# Editing a minibinder against a stress responsive alpha/beta barrel protein

The target was a stress responsive alpha/beta barrel protein from Sphingobacteriaceae.

Target sequence: MNKELLHSVLFWLDPALPAEEVENFKGFFEELEKIPTVKKLQFGRAASTGERAVVDNSFTYSMVATFASLEDHDSYQEDDLHHRAIEKYSKYWTKVVVHDMLVI

Starting binder, 65 residues: GYSAQFLYYAYLAENMLARLRRKAAAGDDGDAGDARTRRAKRNLRRMYEEFPAIFTDDDLRLLNQ

Predicted starting complex, target first:
Amino acid sequence: MNKELLHSVLFWLDPALPAEEVENFKGFFEELEKIPTVKKLQFGRAASTGERAVVDNSFTYSMVATFASLEDHDSYQEDDLHHRAIEKYSKYWTKVVVHDMLVI
Amino acid sequence: GYSAQFLYYAYLAENMLARLRRKAAAGDDGDAGDARTRRAKRNLRRMYEEFPAIFTDDDLRLLNQ
């Protein structure tokens, strides 16, 4: 049986961007959640949970997408919506970190 | 160093190219084959236009099959 995959991505945007353009970046996630193989997609800003050594709240947006399988994640990456979203929004990125987790 | 765009496009391209290579190694006729393969190659060519340095000569030979 296929294991679920959690695709976790942290985005840092250009700190010189106006607040309106940082807000407009939400459109990236709104497009991605339309892709048929996305089982669930959540995104948001860093929470004010504390300034401890183990807490990294330096990112601008975090996204977690759930896929039923590795194949569904592959299909998501190949989807034209995914490519169009990247083309439109990736100019805002200064750093991106991806963690892909097979759920056990 | 490389920009975040470049690195993410490289990640995407490597995944898509690896899938195309596995399909070719399995004896599938990928170039004439299915709509999924044609779409993947079209999107890889668009990514090449944006960041040509991601692609090796072997990658380009694969795209042109």
């Amino acid at each position: 049986m296929n294991k679920e995959l959690l695709h976790s991505v942290l985005f840092w945007l250009d700190p010189a961007l106006p607040a309106e353009e940082v807000e407009n970046f939400k459109g990236f996630f709104e497009e991605l959640e339309k892709i048929p193989t996305v089982k669930k997609l959540q995104f948001g800003r860093a929470a004010s949970t504390g300034e401890r050594a183990v807490v990294d709240n330096s990112f601008t947006y975090s996204m977690v997408a759930t896929f039923a399988s590795l194949e569904d994640h592959d299909s998501y990456q190949e989807d034209d919506l995914h490519h169009r979203a990247i083309e439109k929004y990736s100019k805002y990125w200064t750093k991106v970190v991806v963690h892909d987790m097979l759920v056990i | 160093g490389y920009s975040a765009q470049f690195l993410y496009y490289a990640y995407l391209a490597e995944n898509m190219l690896a899938r195309l290579r596995r399909k070719a190694a399995a004896g599938d006729d990928g170039d004439a084959g299915d709509a999924r393969t044609r779409r993947a190659k079209r999107n890889l060519r668009r990514m090449y236009e944006e960041f040509p340095a991601i692609f090796t000569d072997d990658d380009l030979r694969l795209l042109n099959q």

All structures and binding effects described here, however plausible, were computed and never measured.

## N43H

N43, in the binder's second helix, hydrogen-bonded to target D80 and lay against H83. Under N43H, predicted affinity did not move appreciably. Histidine kept both contacts and reached the target's E78 backbone, so it seemed a fair substitute, but the starting design remained the incumbent.

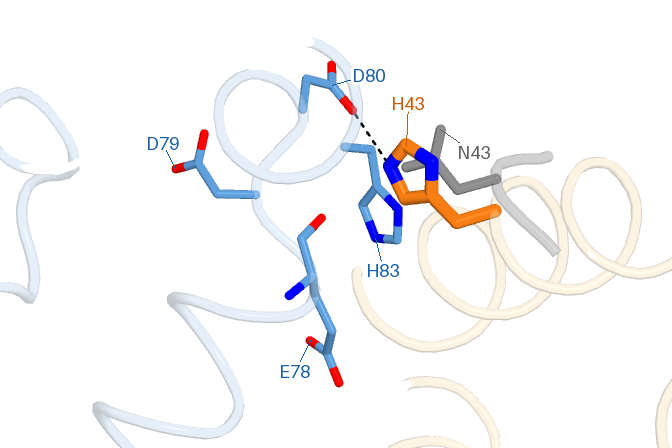
N43H with target E78, D79, D80 and H83; in close-ups the old side chain is gray, the new one orange and target residues blue. Dashes in these pictures mark polar contacts in a single prediction; the text counts only contacts that most of the models share.

## L7E + A24K + D31A + M47I

Of these binder residues, only M47 reached the target, grazing H83. The variant's predicted affinity came out ahead, and all four edits were carried forward. I47 still only grazed H83 and the others made no steady contact, so the interface did not explain the gain.

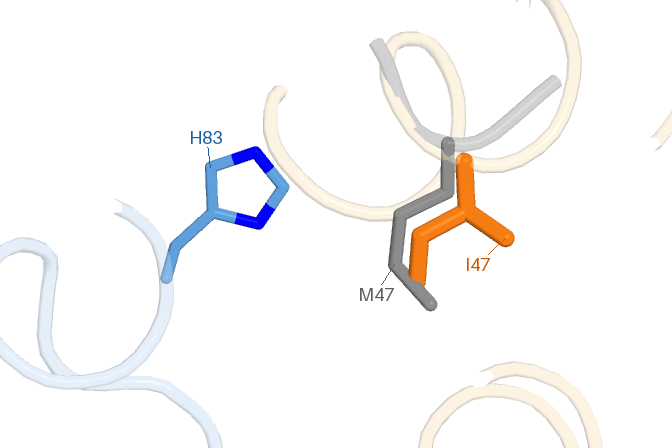
M47I with target H83.

## A4M + R19M + R46L + I47T

In the first helix, A4 nestled against target W93, T94 and K95, and R19 formed salt bridges with D74 and E78. In the second, R46 and I47 touched target H83. This variant was predicted to bind far less tightly than the incumbent. It could not be placed reliably on the target; crowding at position 4 and lost positive charge were both plausible causes.

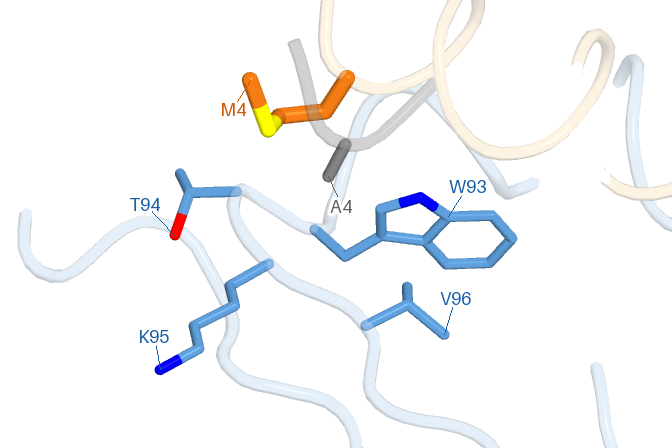
A4M with target W93, T94, K95 and V96.

## Y8S + R39E + A40Y

Binder Y8 covered a hydrophobic patch formed by target I86, W93, V96 and V98, while R39 lay against D80 and A40 against E78. With these edits, the binder was expected to bind far less readily. No dependable complex emerged. Serine could hardly fill the tyrosine's place, though the added acid and bulk near target carboxylates may also have hurt.

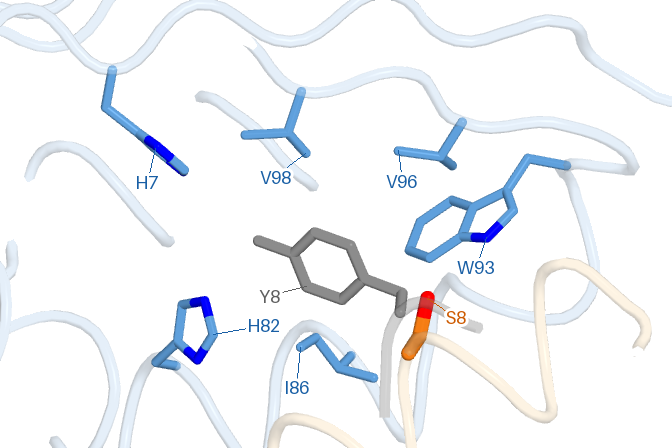
Y8S with target H7, H82, I86, W93, V96 and V98.

## T37D

T37, in the second helix, had no steady contact with the target. With T37D, binding was expected to increase greatly, and this variant became the incumbent. D37 made no steady contact either, and binder N43 lost a hydrogen bond to the target's E78 backbone. The contacts left the gain unexplained, although an effect on the binder's own fold was conceivable.

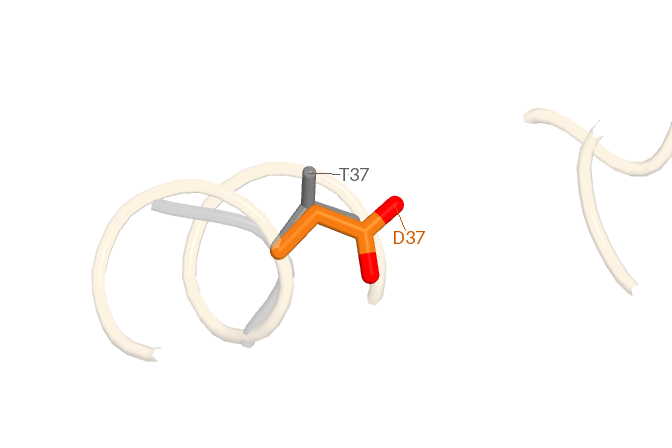
T37D, with no target residue close enough to draw.

## A40D

A40, about one helical turn further along, brushed target E78. Introducing A40D sharply decreased predicted affinity. The new carboxylate sat close to that of E78, and binder Y8 and Y11 both lost contact with target V98. Charge repulsion probably contributed, and the extra size may have too.

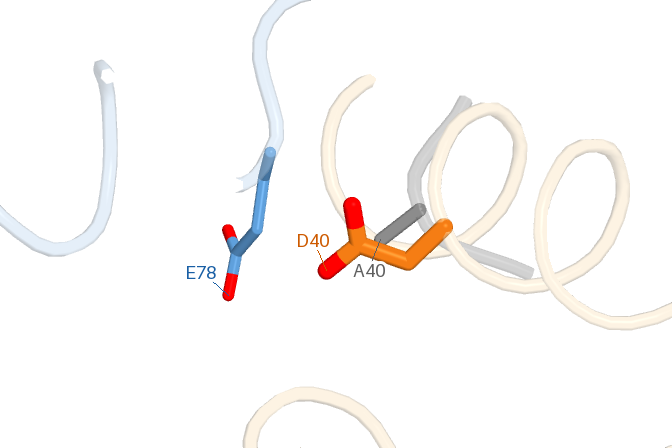
A40D with target E78.

## A4G + R19A + R36I

Binder A4 rested on target W93, T94 and K95; R19 formed a salt bridge with E78, and R36 with both E71 and E78. Under these edits, predicted affinity moved downward. G4 made a backbone hydrogen bond to target W93, but A19 and I36 only skimmed the acidic residues. Losing the salt bridges was a likely cost, though inseparable from the glycine's effect.

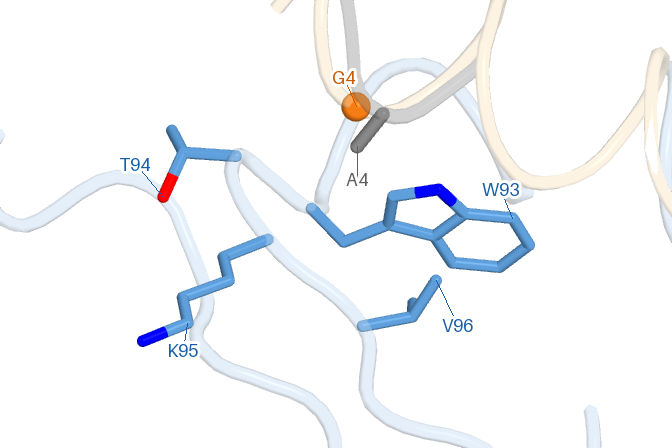
A4G with target W93, T94, K95 and V96.

## R19V + R36E + R39Q + I47V

Binder R19 and R36 both paired with target E78, R36 also with E71, while R39 leaned on D80 and I47 grazed H83. Set against the incumbent, predicted affinity came out far behind. The binding geometry was uncertain, but removing three arginines and adding a glutamate presumably suited this acidic surface poorly.

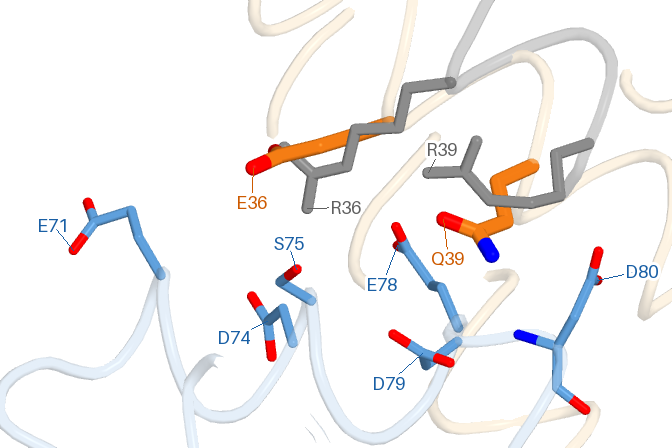
R36E + R39Q with target E71, D74, S75, E78, D79 and D80.

## Y2P + N15Q + E50K

Binder N15, in the first helix, hydrogen-bonded to target Q77; Y2 and E50 had no steady partners. This variant was predicted to bind more tightly and became the incumbent.

Q15 only skimmed target H73, Q77 and D100, K50 grazed E87, and P2 made no steady contact. Elsewhere, binder G1 gained backbone hydrogen bonds to target K91 and W93, and Y8 gained a hydrogen bond to H82. Proline may have settled the start of the helix, and lysine may have suited the nearby acid, but neither was tested alone.

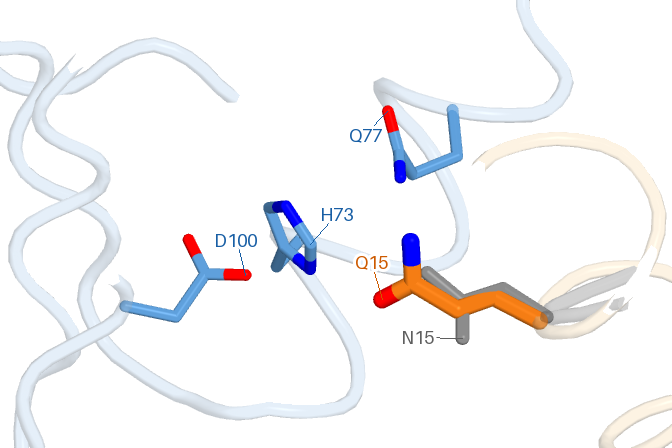
N15Q with target H73, Q77 and D100.

## A4F + Q5Y + M16Q + A40N

Binder A4 sat against target W93, T94 and K95, and Q5 hydrogen-bonded to S90. M16 lay across target Q77, E78 and H83, with A40 also touching E78. The edited binder was expected to bind far less readily. No trustworthy arrangement was found; two new aromatic rings may have crowded the helix's start, though the other edits could share the blame.

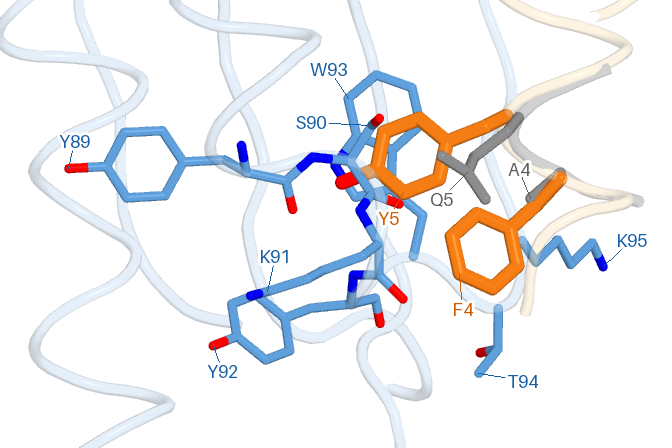
A4F + Q5Y, laid onto the earlier design's pose, with target Y89 through K95.

## G1Y + R19W + R22L + I47V

Binder G1 made backbone hydrogen bonds to target K91 and W93. R19 and R22 formed salt bridges with target E78 and D74 respectively, and I47 grazed H83. Binding was expected to decrease steeply relative to the incumbent. None of the replacements held a steady contact, so the loss probably reflected the missing terminal hydrogen bonds, the missing salt bridges, or both.

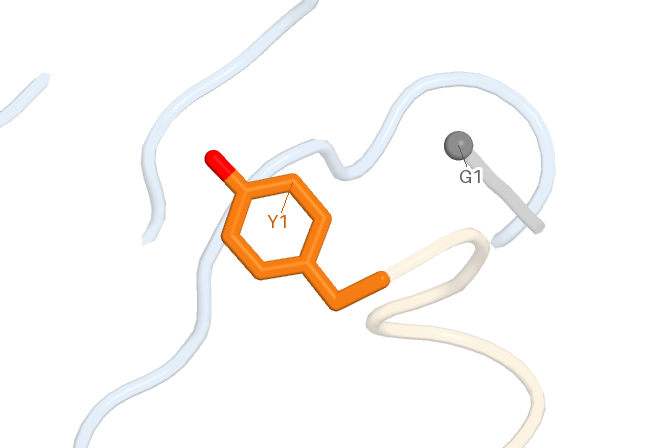
G1Y, with the old binder laid onto the new pose and no target residue close enough to draw.

## Y9D + Y11R + Q15E + A40S

Binder Y9 rested on target I86, while Y11 hydrogen-bonded to H7 and D100 and touched V98. Q15 skimmed target H73, Q77 and D100, and A40 met E78. Introducing these edits greatly decreased predicted affinity. The complex could not be modelled with confidence, but putting charges in place of two aromatic rings plausibly spoiled hydrophobic packing.

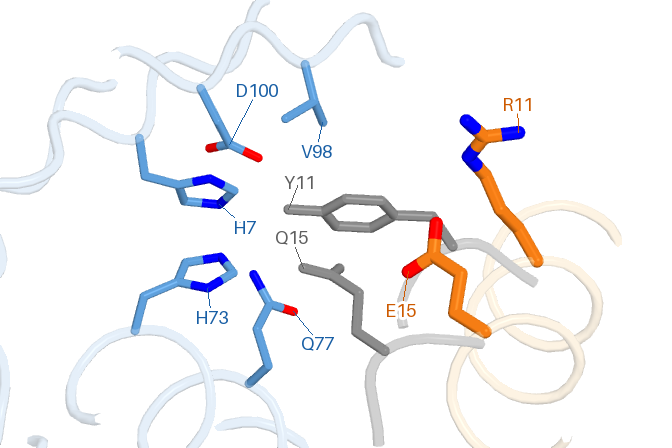
Y11R + Q15E with target H7, H73, Q77, V98 and D100.

## A4Q + Y11I + R22K + R46K

Binder A4 adjoined target W93, T94 and K95, and Y11 hydrogen-bonded to H7 and D100. R22 paired with target D74, and R46 with E87. Under these edits, predicted affinity fell a long way, and the binder's placement was unreliable. The lysines preserved charge, so suspicion fell more on the larger residue at 4 and the lost hydroxyl at 11, without proof for either.

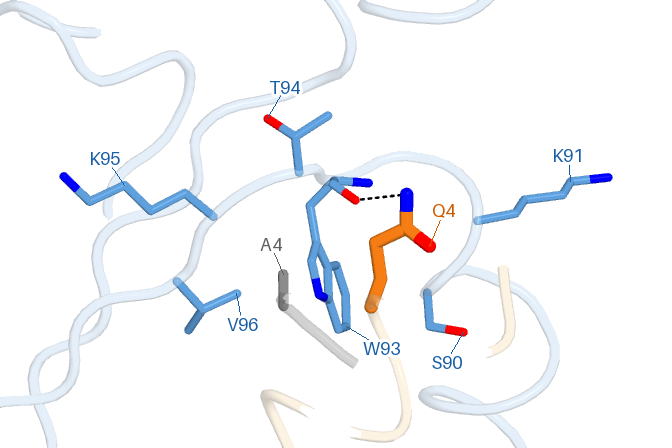
A4Q with target S90, K91, W93, T94, K95 and V96.

## L12M

L12, in the middle of the first helix, touched target Q77, H82 and H83. The variant's predicted affinity came out about even, and the incumbent stayed. Methionine kept both histidines and traded Q77 for I86, suggesting that either aliphatic chain could fill this space.

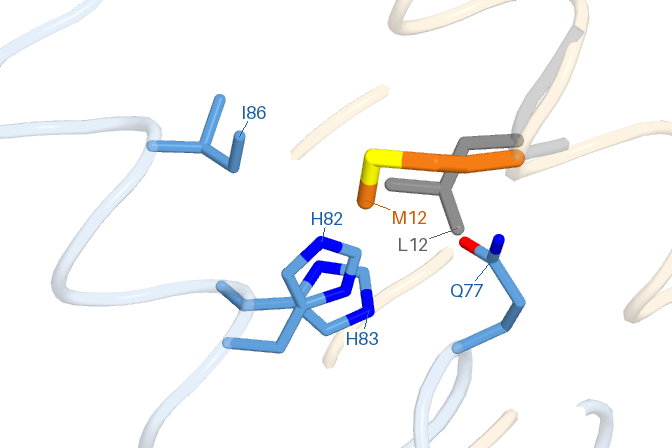
L12M with target Q77, H82, H83 and I86.

## P2Y + N43H + E49A + L62F

Binder N43 hydrogen-bonded to target D80 and the E78 backbone and touched H83; the other three had no steady contacts. This variant was predicted to bind less tightly. H43 kept those interactions, but binder Y8 lost target H82 and V98. Since N43H alone had been neutral in the starting design, the other edits, including removal of the proline, were likelier causes.

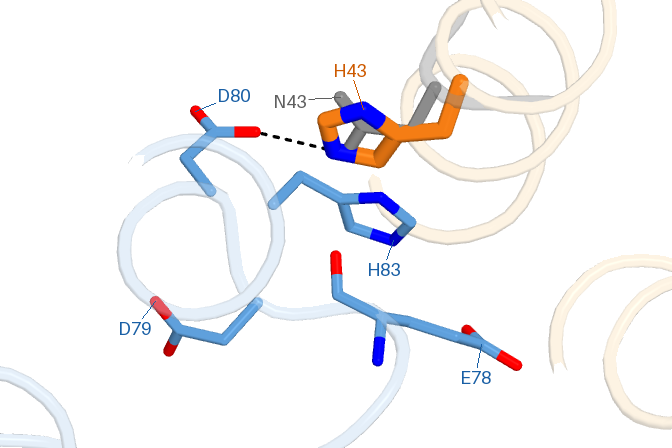
N43H with target E78, D79, D80 and H83.

## A40I

Binder A40 lay against target E78. With A40I, the binder was expected to bind less readily. Isoleucine still touched E78, and binder R19 and R39 gained salt bridges, yet Y8 lost target H82 and V98, and Y11 lost its hydrogen bond to H7. As with aspartate, a larger side chain here seemed to disturb the first helix's fit.

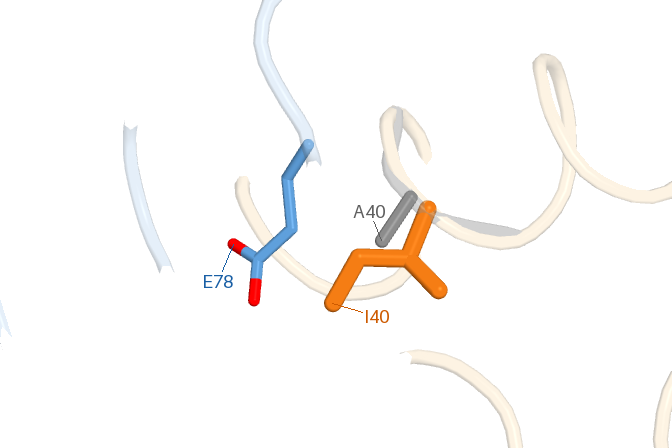
A40I with target E78.

## The final design

The best design overall carried Y2P + L7E + N15Q + A24K + D31A + T37D + M47I + E50K. It was predicted to bind far better than the start, through a confidently modelled interface.

Final sequence: GPSAQFEYYAYLAEQMLARLRRKKAAGDDGAAGDARDRRAKRNLRRIYEKFPAIFTDDDLRLLNQ

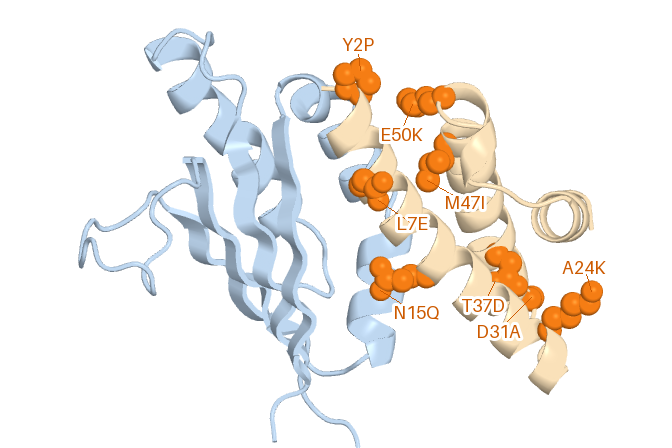
The final complex, with the target pale blue, the binder pale orange and side chains that differ from the start as orange spheres.

## What the predictions favored

The binder's first helix carried much of the interface. The predictions favored small residues at G1 and A4 near target W93, Q5 bonding to S90, and tyrosines at 8, 9 and 11 over the surface formed by target I86, W93, V96 and V98. Y11 also offered a hydroxyl to target H7 and D100. Leucine or methionine served at 12, with M16 alongside on target H83.

The target's acids D74, E78, D80 and E87 were met by binder arginines at 19, 22, 36, 42 and 46, with asparagine or histidine at 43 bonding to D80. Alanine was favored at 40, where both acid and bulk lowered predicted affinity. Variants that stripped arginines, replaced the interface tyrosines or enlarged A4 also fared poorly, though always with several edits at once. The gains came with edits at or beyond the interface's edge, and D37, the only one isolated, had no steady target contact at all.